# Tuning a helical minibinder for a potassium transporter

The target surface covered here is mostly loop, with some strand and a little helix, and mixes small nonpolar side chains with polar groups. It belongs to a potassium transporter, possibly a single domain of it. The binder is a 67-residue helical miniprotein.

Target sequence: MTQLGIRSESFGAGDQSWLGSRHGTETPKSATLDPAAWTAKTVDGRIKSGEPYAVVSGLAVPYNAAGSGGTNVLAGFVFTDQSVKPGAGNLTFPGIWHGRIILSKLPSTVAADATTTGQFTLEA

Starting binder: MRSPREKFTRRQLIIYFVWLDQYLDENGIPKSPAEREELLDRVLEQFEPGMSAEVFLALVREVLAQQ

In silico complex, binder last:
Amino acid sequence: MTQLGIRSESFGAGDQSWLGSRHGTETPKSATLDPAAWTAKTVDGRIKSGEPYAVVSGLAVPYNAAGSGGTNVLAGFVFTDQSVKPGAGNLTFPGIWHGRIILSKLPSTVAADATTTGQFTLEA
Amino acid sequence: MRSPREKFTRRQLIIYFVWLDQYLDENGIPKSPAEREELLDRVLEQFEPGMSAEVFLALVREVLAQQ
Repeated sequence: MTQLGIRSESFGAGDQSWLGSRHGTETPKSATLDPAAWTAKTVDGRIKSGEPYAVVSGLAVPYNAAGSGGTNVLAGFVFTDQSVKPGAGNLTFPGIWHGRIILSKLPSTVAADATTTGQFTLEA
Repeated sequence: MRSPREKFTRRQLIIYFVWLDQYLDENGIPKSPAEREELLDRVLEQFEPGMSAEVFLALVREVLAQQ
């Protein structure tokens, strides 16, 4: 059977090899980002599936283990590639907040002992 | 003494933390989380709502040069 519709839709699921299992992928949690905070993680107008994020004052920002102001607390991972247009307002996206995560396949570094509000098994 | 953060919303402050962290990481400037918060406060003493990211980074460079 042909998958023309799937490819033409280009949902931007992206590379989801960082997901160790399907567990946790059926109940993603809606999160909100401001593109102004994501310029370092926006490549060719996209934020990649698997980018780790923190949530501070209701806003998802790039996770940074060395950061301050709460950015060093892992809240989740961007589930699917997100298209970001120049000058766009805030974007809502599906975030993975629990499950098995294969750290070596993430687009950005997360340590196995990361402080997190999520329910993750973080596998090297 | 007045906190320089009072001029800004929490969402604005989060974005400024992210801009500062990005600049420091890109330039290989080692600063602890506490040092980054102090550096931000020094920048925010001169930064005003409505100023651009370019102005923010110029202030970061100026404050770093004074240390």

All structures here are computed, so every effect on binding is a prediction, not a measurement. Each mutant is made from, and compared with, the working design, meaning the best so far. The starting binder has no reliable placement on the target. Target residues are labelled as such; all others are the binder's.

## R10W, F17R and E37A

Problem: What do R10W and F17R in helix 1 do alongside E37A in helix 2?

Solution: They are expected to hurt and are dropped. Neither version docks convincingly, so contacts cannot explain the result.

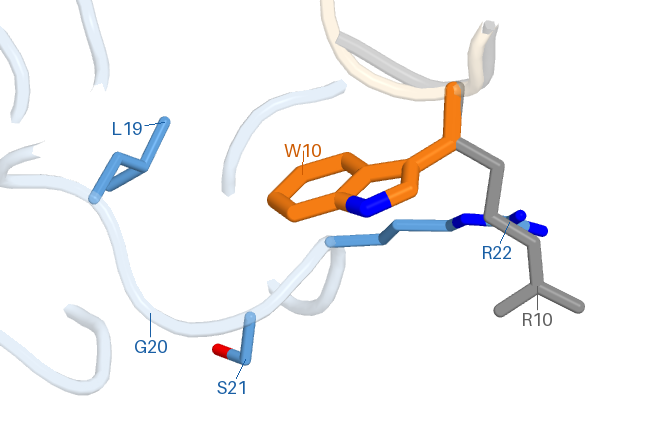
R10W, with the old binder laid onto the new pose, shows the old side chain in gray, the new in orange and target L19, G20, S21 and R22 in blue. Only one of the repeated predictions is pictured each time, with dashes for its possible hydrogen bonds; the text counts only contacts that most of the models share.

## R10E and P33T

Problem: What follows from reversing a charge with R10E and replacing a helix 2 proline with P33T?

Solution: The pair is predicted to boost binding and enters the working design. The binder now has a defined placement, with E10 grazing target S57 and T33 resting against target S68. Either swap could be responsible.

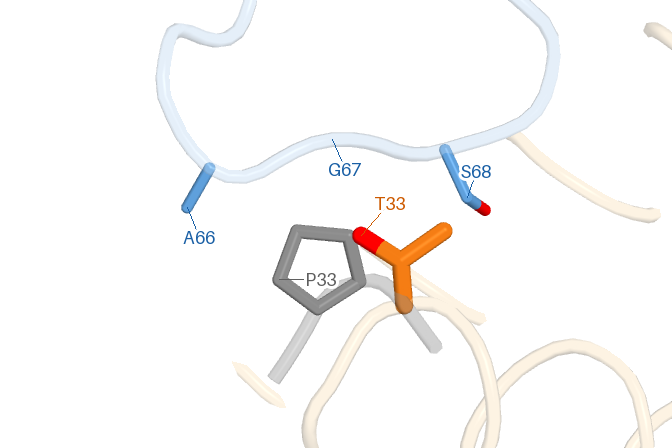
P33T beside target A66, G67 and S68.

## Y23F

Problem: Does removing a hydroxyl from helix 1 with Y23F matter?

Solution: Predicted binding is essentially unchanged, so Y23 stays. Neither ring keeps steady contact with the target, which probably explains the indifference.

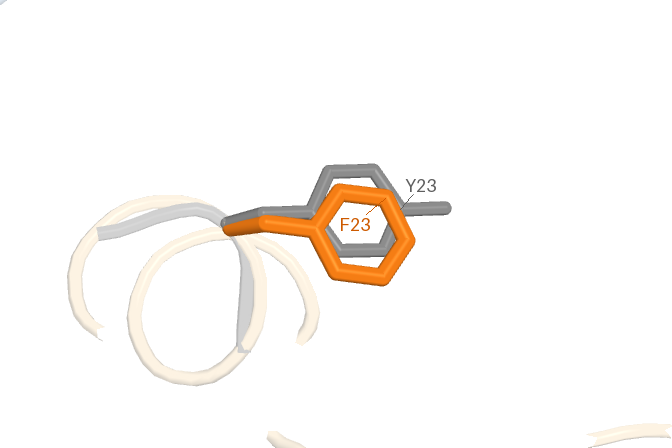
Y23F, with no target residue close enough to draw.

## E26I and T33S

Problem: How does the binder take E26I in helix 1 with T33S?

Solution: This mutant is predicted to diminish binding and is discarded. E26 had skimmed target A40 and T33 had leaned on target S68; now the placement is uncertain. Losing threonine's methyl may cost packing, but E26I could equally be at fault.

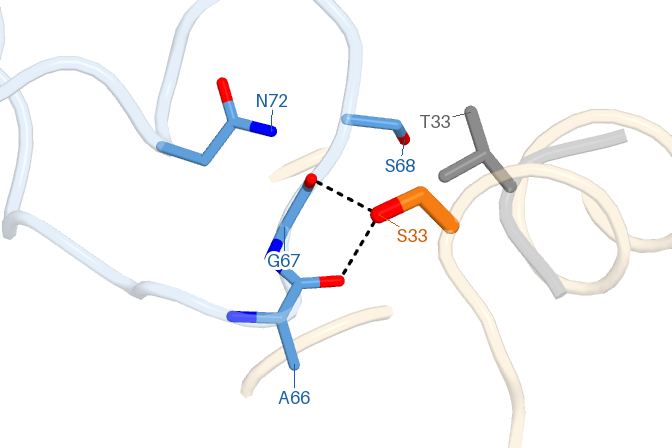
T33S near target A66, G67, S68 and N72.

## F17T, Q22A and T33I

Problem: What if F17T and Q22A trim helix 1 while T33I makes helix 2 more nonpolar?

Solution: These swaps are expected to help and are carried forward. T17 only brushes target S68, and A22 target A40, where their predecessors packed. I33 maintains packing against target S68. Elsewhere, E10 settles against target S57 while D21 loses its packing on target G67. The trimming may let the helix reseat, though no swap is tested alone.

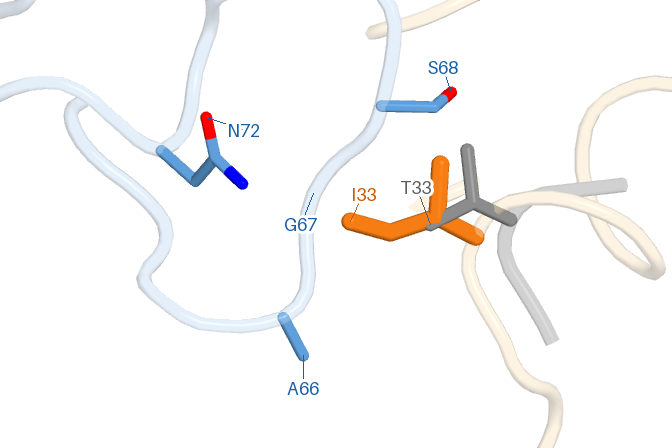
T33I beside target A66, G67, S68 and N72.

## V18K, D25N and I33N

Problem: How do V18K and D25N in helix 1 fare with I33N?

Solution: They are predicted to diminish binding sharply and are dropped. V18 had nestled against target A37, V61 and P62, D25 had hydrogen-bonded to target N64, and I33 had touched target S68. No dependable placement remains. Forcing charged lysine into valine's nonpolar patch is a plausible cause.

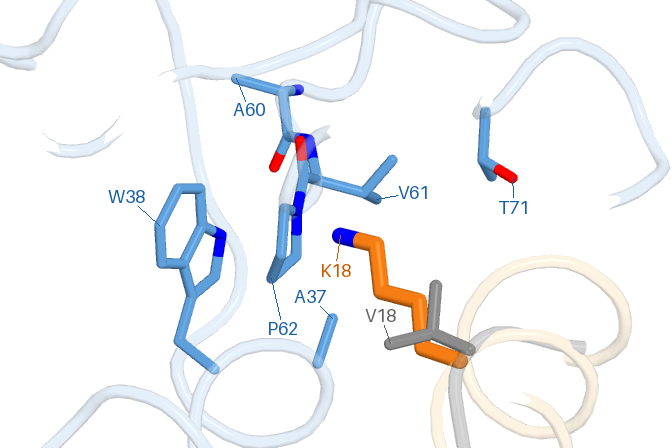
V18K, laid onto the earlier design's pose, near target A37, V61 and P62.

## W19F

Problem: What does the aromatic swap W19F do in helix 1?

Solution: It is expected to hurt badly, so W19 stays. Tryptophan's ring NH donates a hydrogen bond to the backbone of target A36. Phenylalanine has no donor, and the mutant no longer docks reliably. This lone swap shows that W19 matters, probably through that bond, although ring size may contribute.

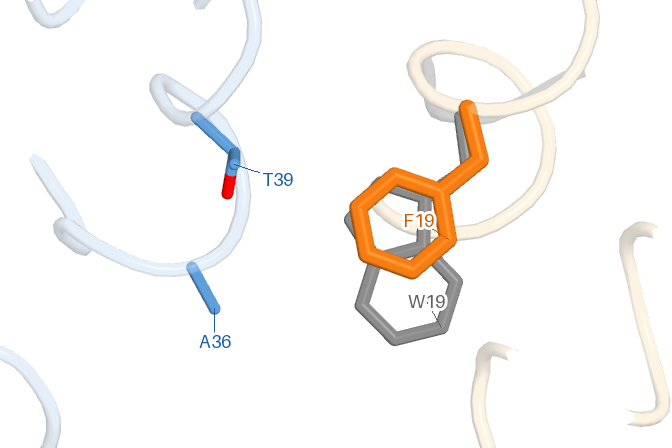
W19F beside target A36 and T39.

## R11E and V18I

Problem: What happens when R11E reverses a helix 1 charge and V18I adds a carbon?

Solution: Predicted binding diminishes greatly, and neither swap is kept. R11 had lain against target L59, and V18 against target A37, V61 and P62; the mutant finds no clear seat. Glutamate may lack arginine's reach, or isoleucine may crowd a snug patch.

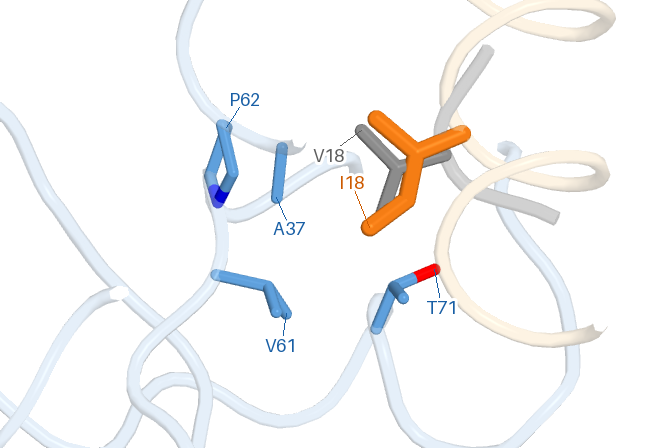
V18I among target A37, V61, P62 and T71.

## I14L and D21T

Problem: How does helix 1 respond to I14L with D21T?

Solution: The pair is expected to hurt and is set aside. Previously I14 packed against target V56 and D21 hydrogen-bonded to the backbone of target S68; now the docking is doubtful. Leucine's different branching or the lost carboxylate could spoil the fit.

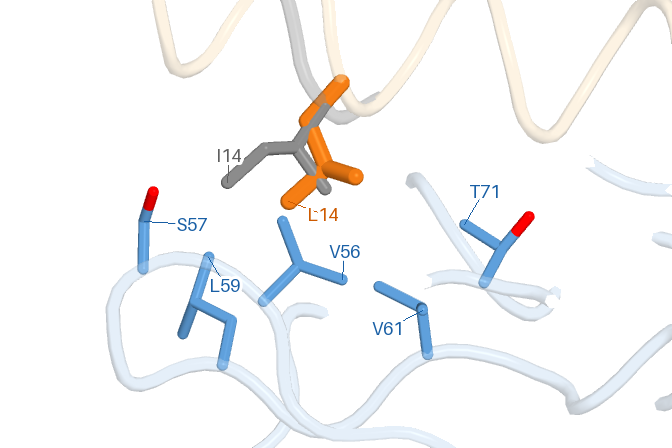
I14L near target V56, S57, L59 and V61.

## A53E

Problem: What does A53E contribute from helix 3?

Solution: It is predicted to boost binding and joins the working design. Alanine made no lasting contact, whereas glutamate both packs against and hydrogen-bonds to target T39. I15 also gains packing on target A37. The longer polar side chain apparently gives helix 3 its own foothold.

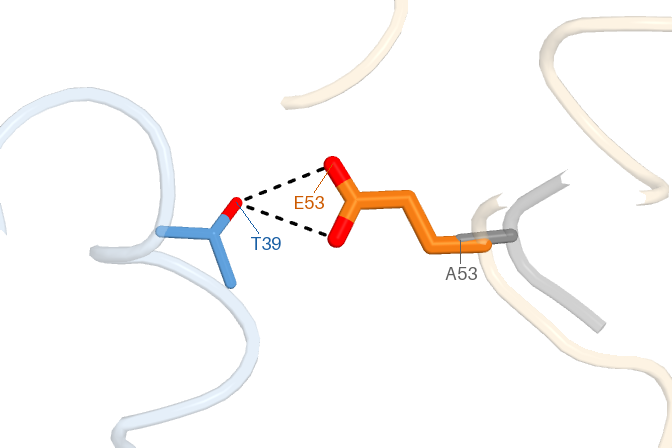
A53E beside target T39.

## D21E and E53Q

Problem: What comes of lengthening one acid with D21E and neutralizing another with E53Q?

Solution: Expected binding holds about level, so the working design stands. D21 only grazed the target loop, while E21 packs against target G67 and T71 and hydrogen-bonds to target S68 and T71. Q53 preserves the contacts with target T39. R11 gains a hydrogen bond to target N90, and R36 to the backbone of target A66, but E10 loses packing on target S57. The contacts do not explain why these gains bring no net benefit.

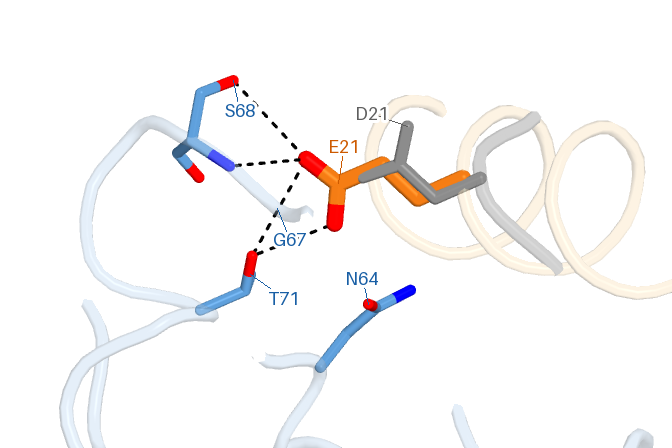
D21E near target N64, G67, S68 and T71.

## I33V and E53L

Problem: How does shortening a side chain with I33V combine with the nonpolar swap E53L?

Solution: The combination is expected to hurt and is dropped. V33 still rests on target S68, and L53 on target T39, but leucine cannot keep the hydrogen bond. That loss is a likely contributor, though E10 also loses packing on target S57.

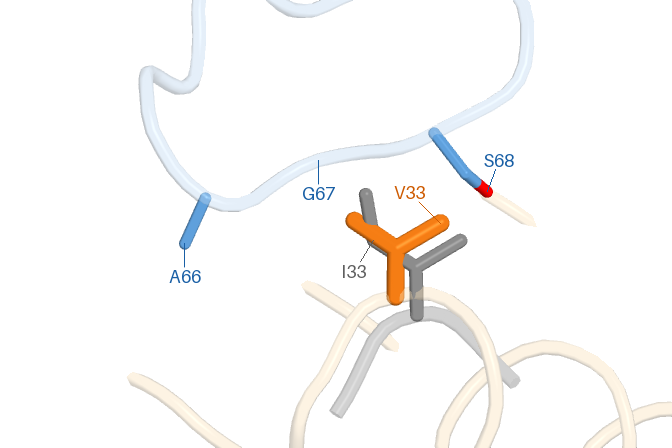
I33V beside target A66, G67 and S68.

## I33E and E53D

Problem: What if I33E adds an acid while E53D shortens one?

Solution: Binding is predicted to diminish steeply, so both are rejected. E33 still packs against target S68, but D53 loses hold of target T39. Aspartate seems too short, and the new charge at position 33 may add its own cost.

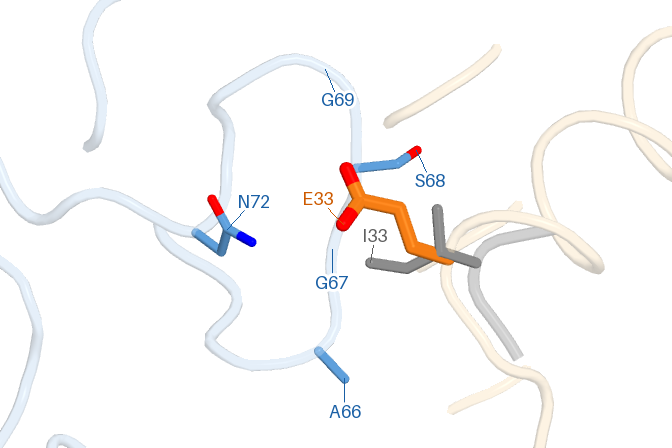
I33E near target A66, G67, S68 and G69.

## E10I and R36M

Problem: What results from replacing charges with nonpolar groups through E10I and, in helix 2, R36M?

Solution: The mutant is expected to hurt and is not kept. I10 merely brushes target S57, where E10 packed and hydrogen-bonded. M36 trades arginine's light touch on target A66 for packing on target S68, and D21 gains hydrogen bonds to target S68 and T71. These gains may not repay the loss at position 10.

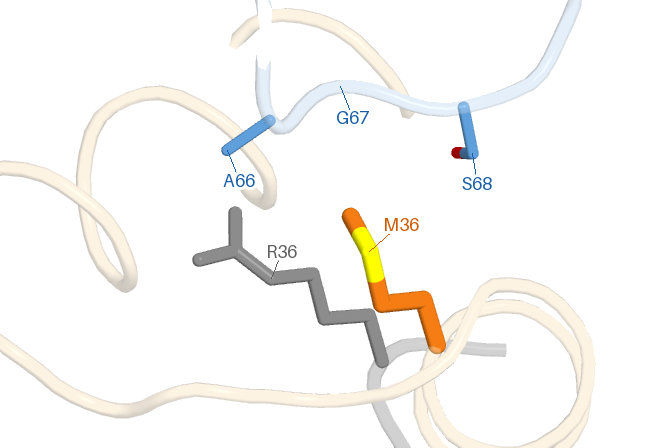
R36M beside target A66, G67 and S68.

## D21E and E26A

Problem: How does D21E fare when paired with E26A?

Solution: Together they are predicted to boost binding, and both are adopted. E21 again turns glancing contact into packing on target G67 and T71 and hydrogen bonds to target S68 and T71. Position 26 has no steady contact before or after. R11 gains a salt bridge with target D34 and a hydrogen bond to target N90, and R36 bonds to the backbone of target A66. E10 loses packing on target S57, and D25 its bond to target N64.

Glutamate's reach appears to suit this loop. Yet D21E with E53Q is neutral, so the accompanying swap matters too.

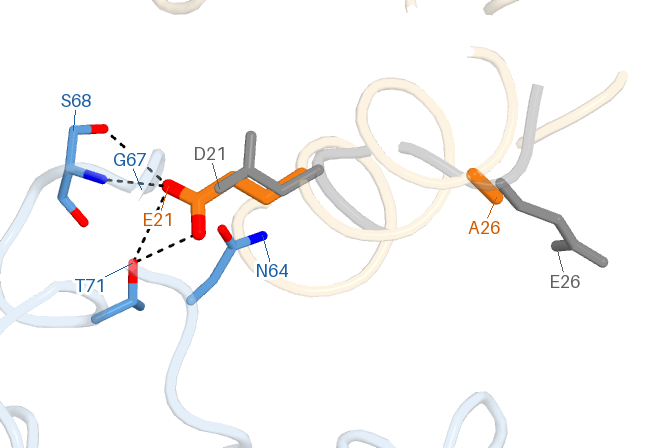
D21E and E26A, with target N64, G67, S68 and T71.

## V18W and E21Y

Problem: What do the aromatic swaps V18W and E21Y do?

Solution: They are expected to hurt severely and are discarded. The model no longer places the binder with confidence. Tryptophan probably overfills valine's spot against target A37, V61 and P62, while tyrosine may disrupt the hydrogen bonds to target S68 and T71.

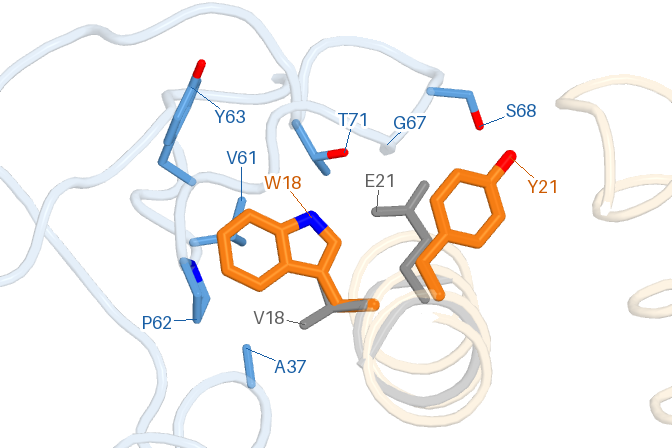
V18W and E21Y, laid onto the earlier design's pose, near target A37, V61, P62, S68 and T71.

## E10R, W19R and Q46R

Problem: What is the effect of adding arginines through E10R, W19R and, in helix 2, Q46R?

Solution: Predicted binding diminishes drastically, and the working design stays. E10 had hydrogen-bonded to target S57 and W19 to the backbone of target A36, while Q46 had no stable contact. The mutant's placement is unresolved. Given the W19F result, losing tryptophan is a strong suspect.

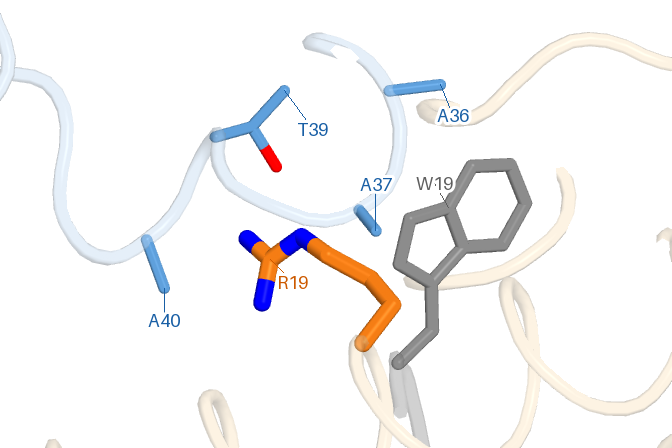
W19R near target A36, A37, T39 and A40.

## D25L and I33A

Problem: What happens when D25L removes a charge and I33A removes bulk?

Solution: The pair is expected to help and is kept. L25 grazes target N64 as D25 did, and A33 only skims target S68, where I33 packed. R36 gains a hydrogen bond to target S68, and the backbone of E21 bonds to target N64, although E21 loses packing on target T71. Alanine may leave room for R36, but neither swap can be credited alone.

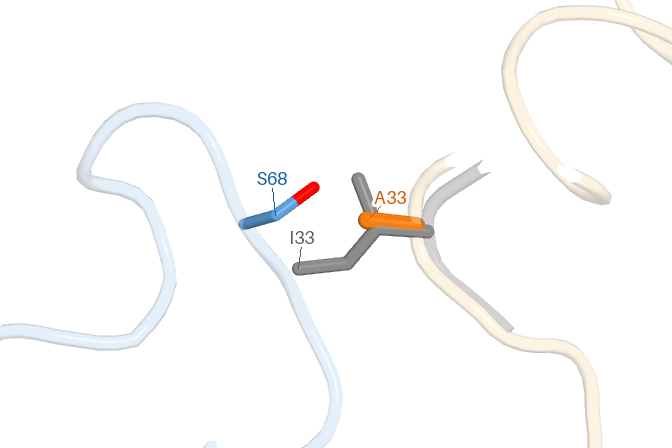
I33A beside target S68.

## What this target wants

The best design carries R10E, F17T, D21E, Q22A, D25L, E26A, P33A and A53E. It has a confidently modelled interface and is predicted to bind far better than the start.

Final binder: MRSPREKFTERQLIIYTVWLEAYLLANGIPKSAAEREELLDRVLEQFEPGMSEEVFLALVREVLAQQ

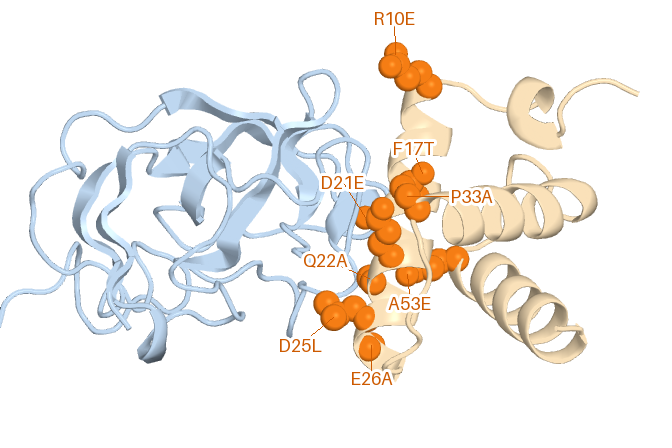
The final complex, with the target pale blue, the binder pale orange and side chains that differ from the start as orange spheres.

The predictions favor a compact nonpolar center on helix 1: I14 against target V56, I15 against target A36 and A37, and V18 against target A37, V61 and P62. Beside it they favor tryptophan at 19, bonded to the backbone of target A36.

Around that center, they favor long polar side chains. Glutamates at 10, 21 and 53 reach target S57, the target loop around S68, and target T39, respectively. R11 engages target D34, L59 and N90, while R36 meets target A66 and S68. Position 33 can be small.

The predictions argue against replacing W19. With less certainty, because the swaps come in groups, they also disfavor bulk or charge at 18, leucine at 14, an acid at 11, threonine or tyrosine at 21, a nonpolar residue or arginine at 10, and a short or nonpolar side chain at 53.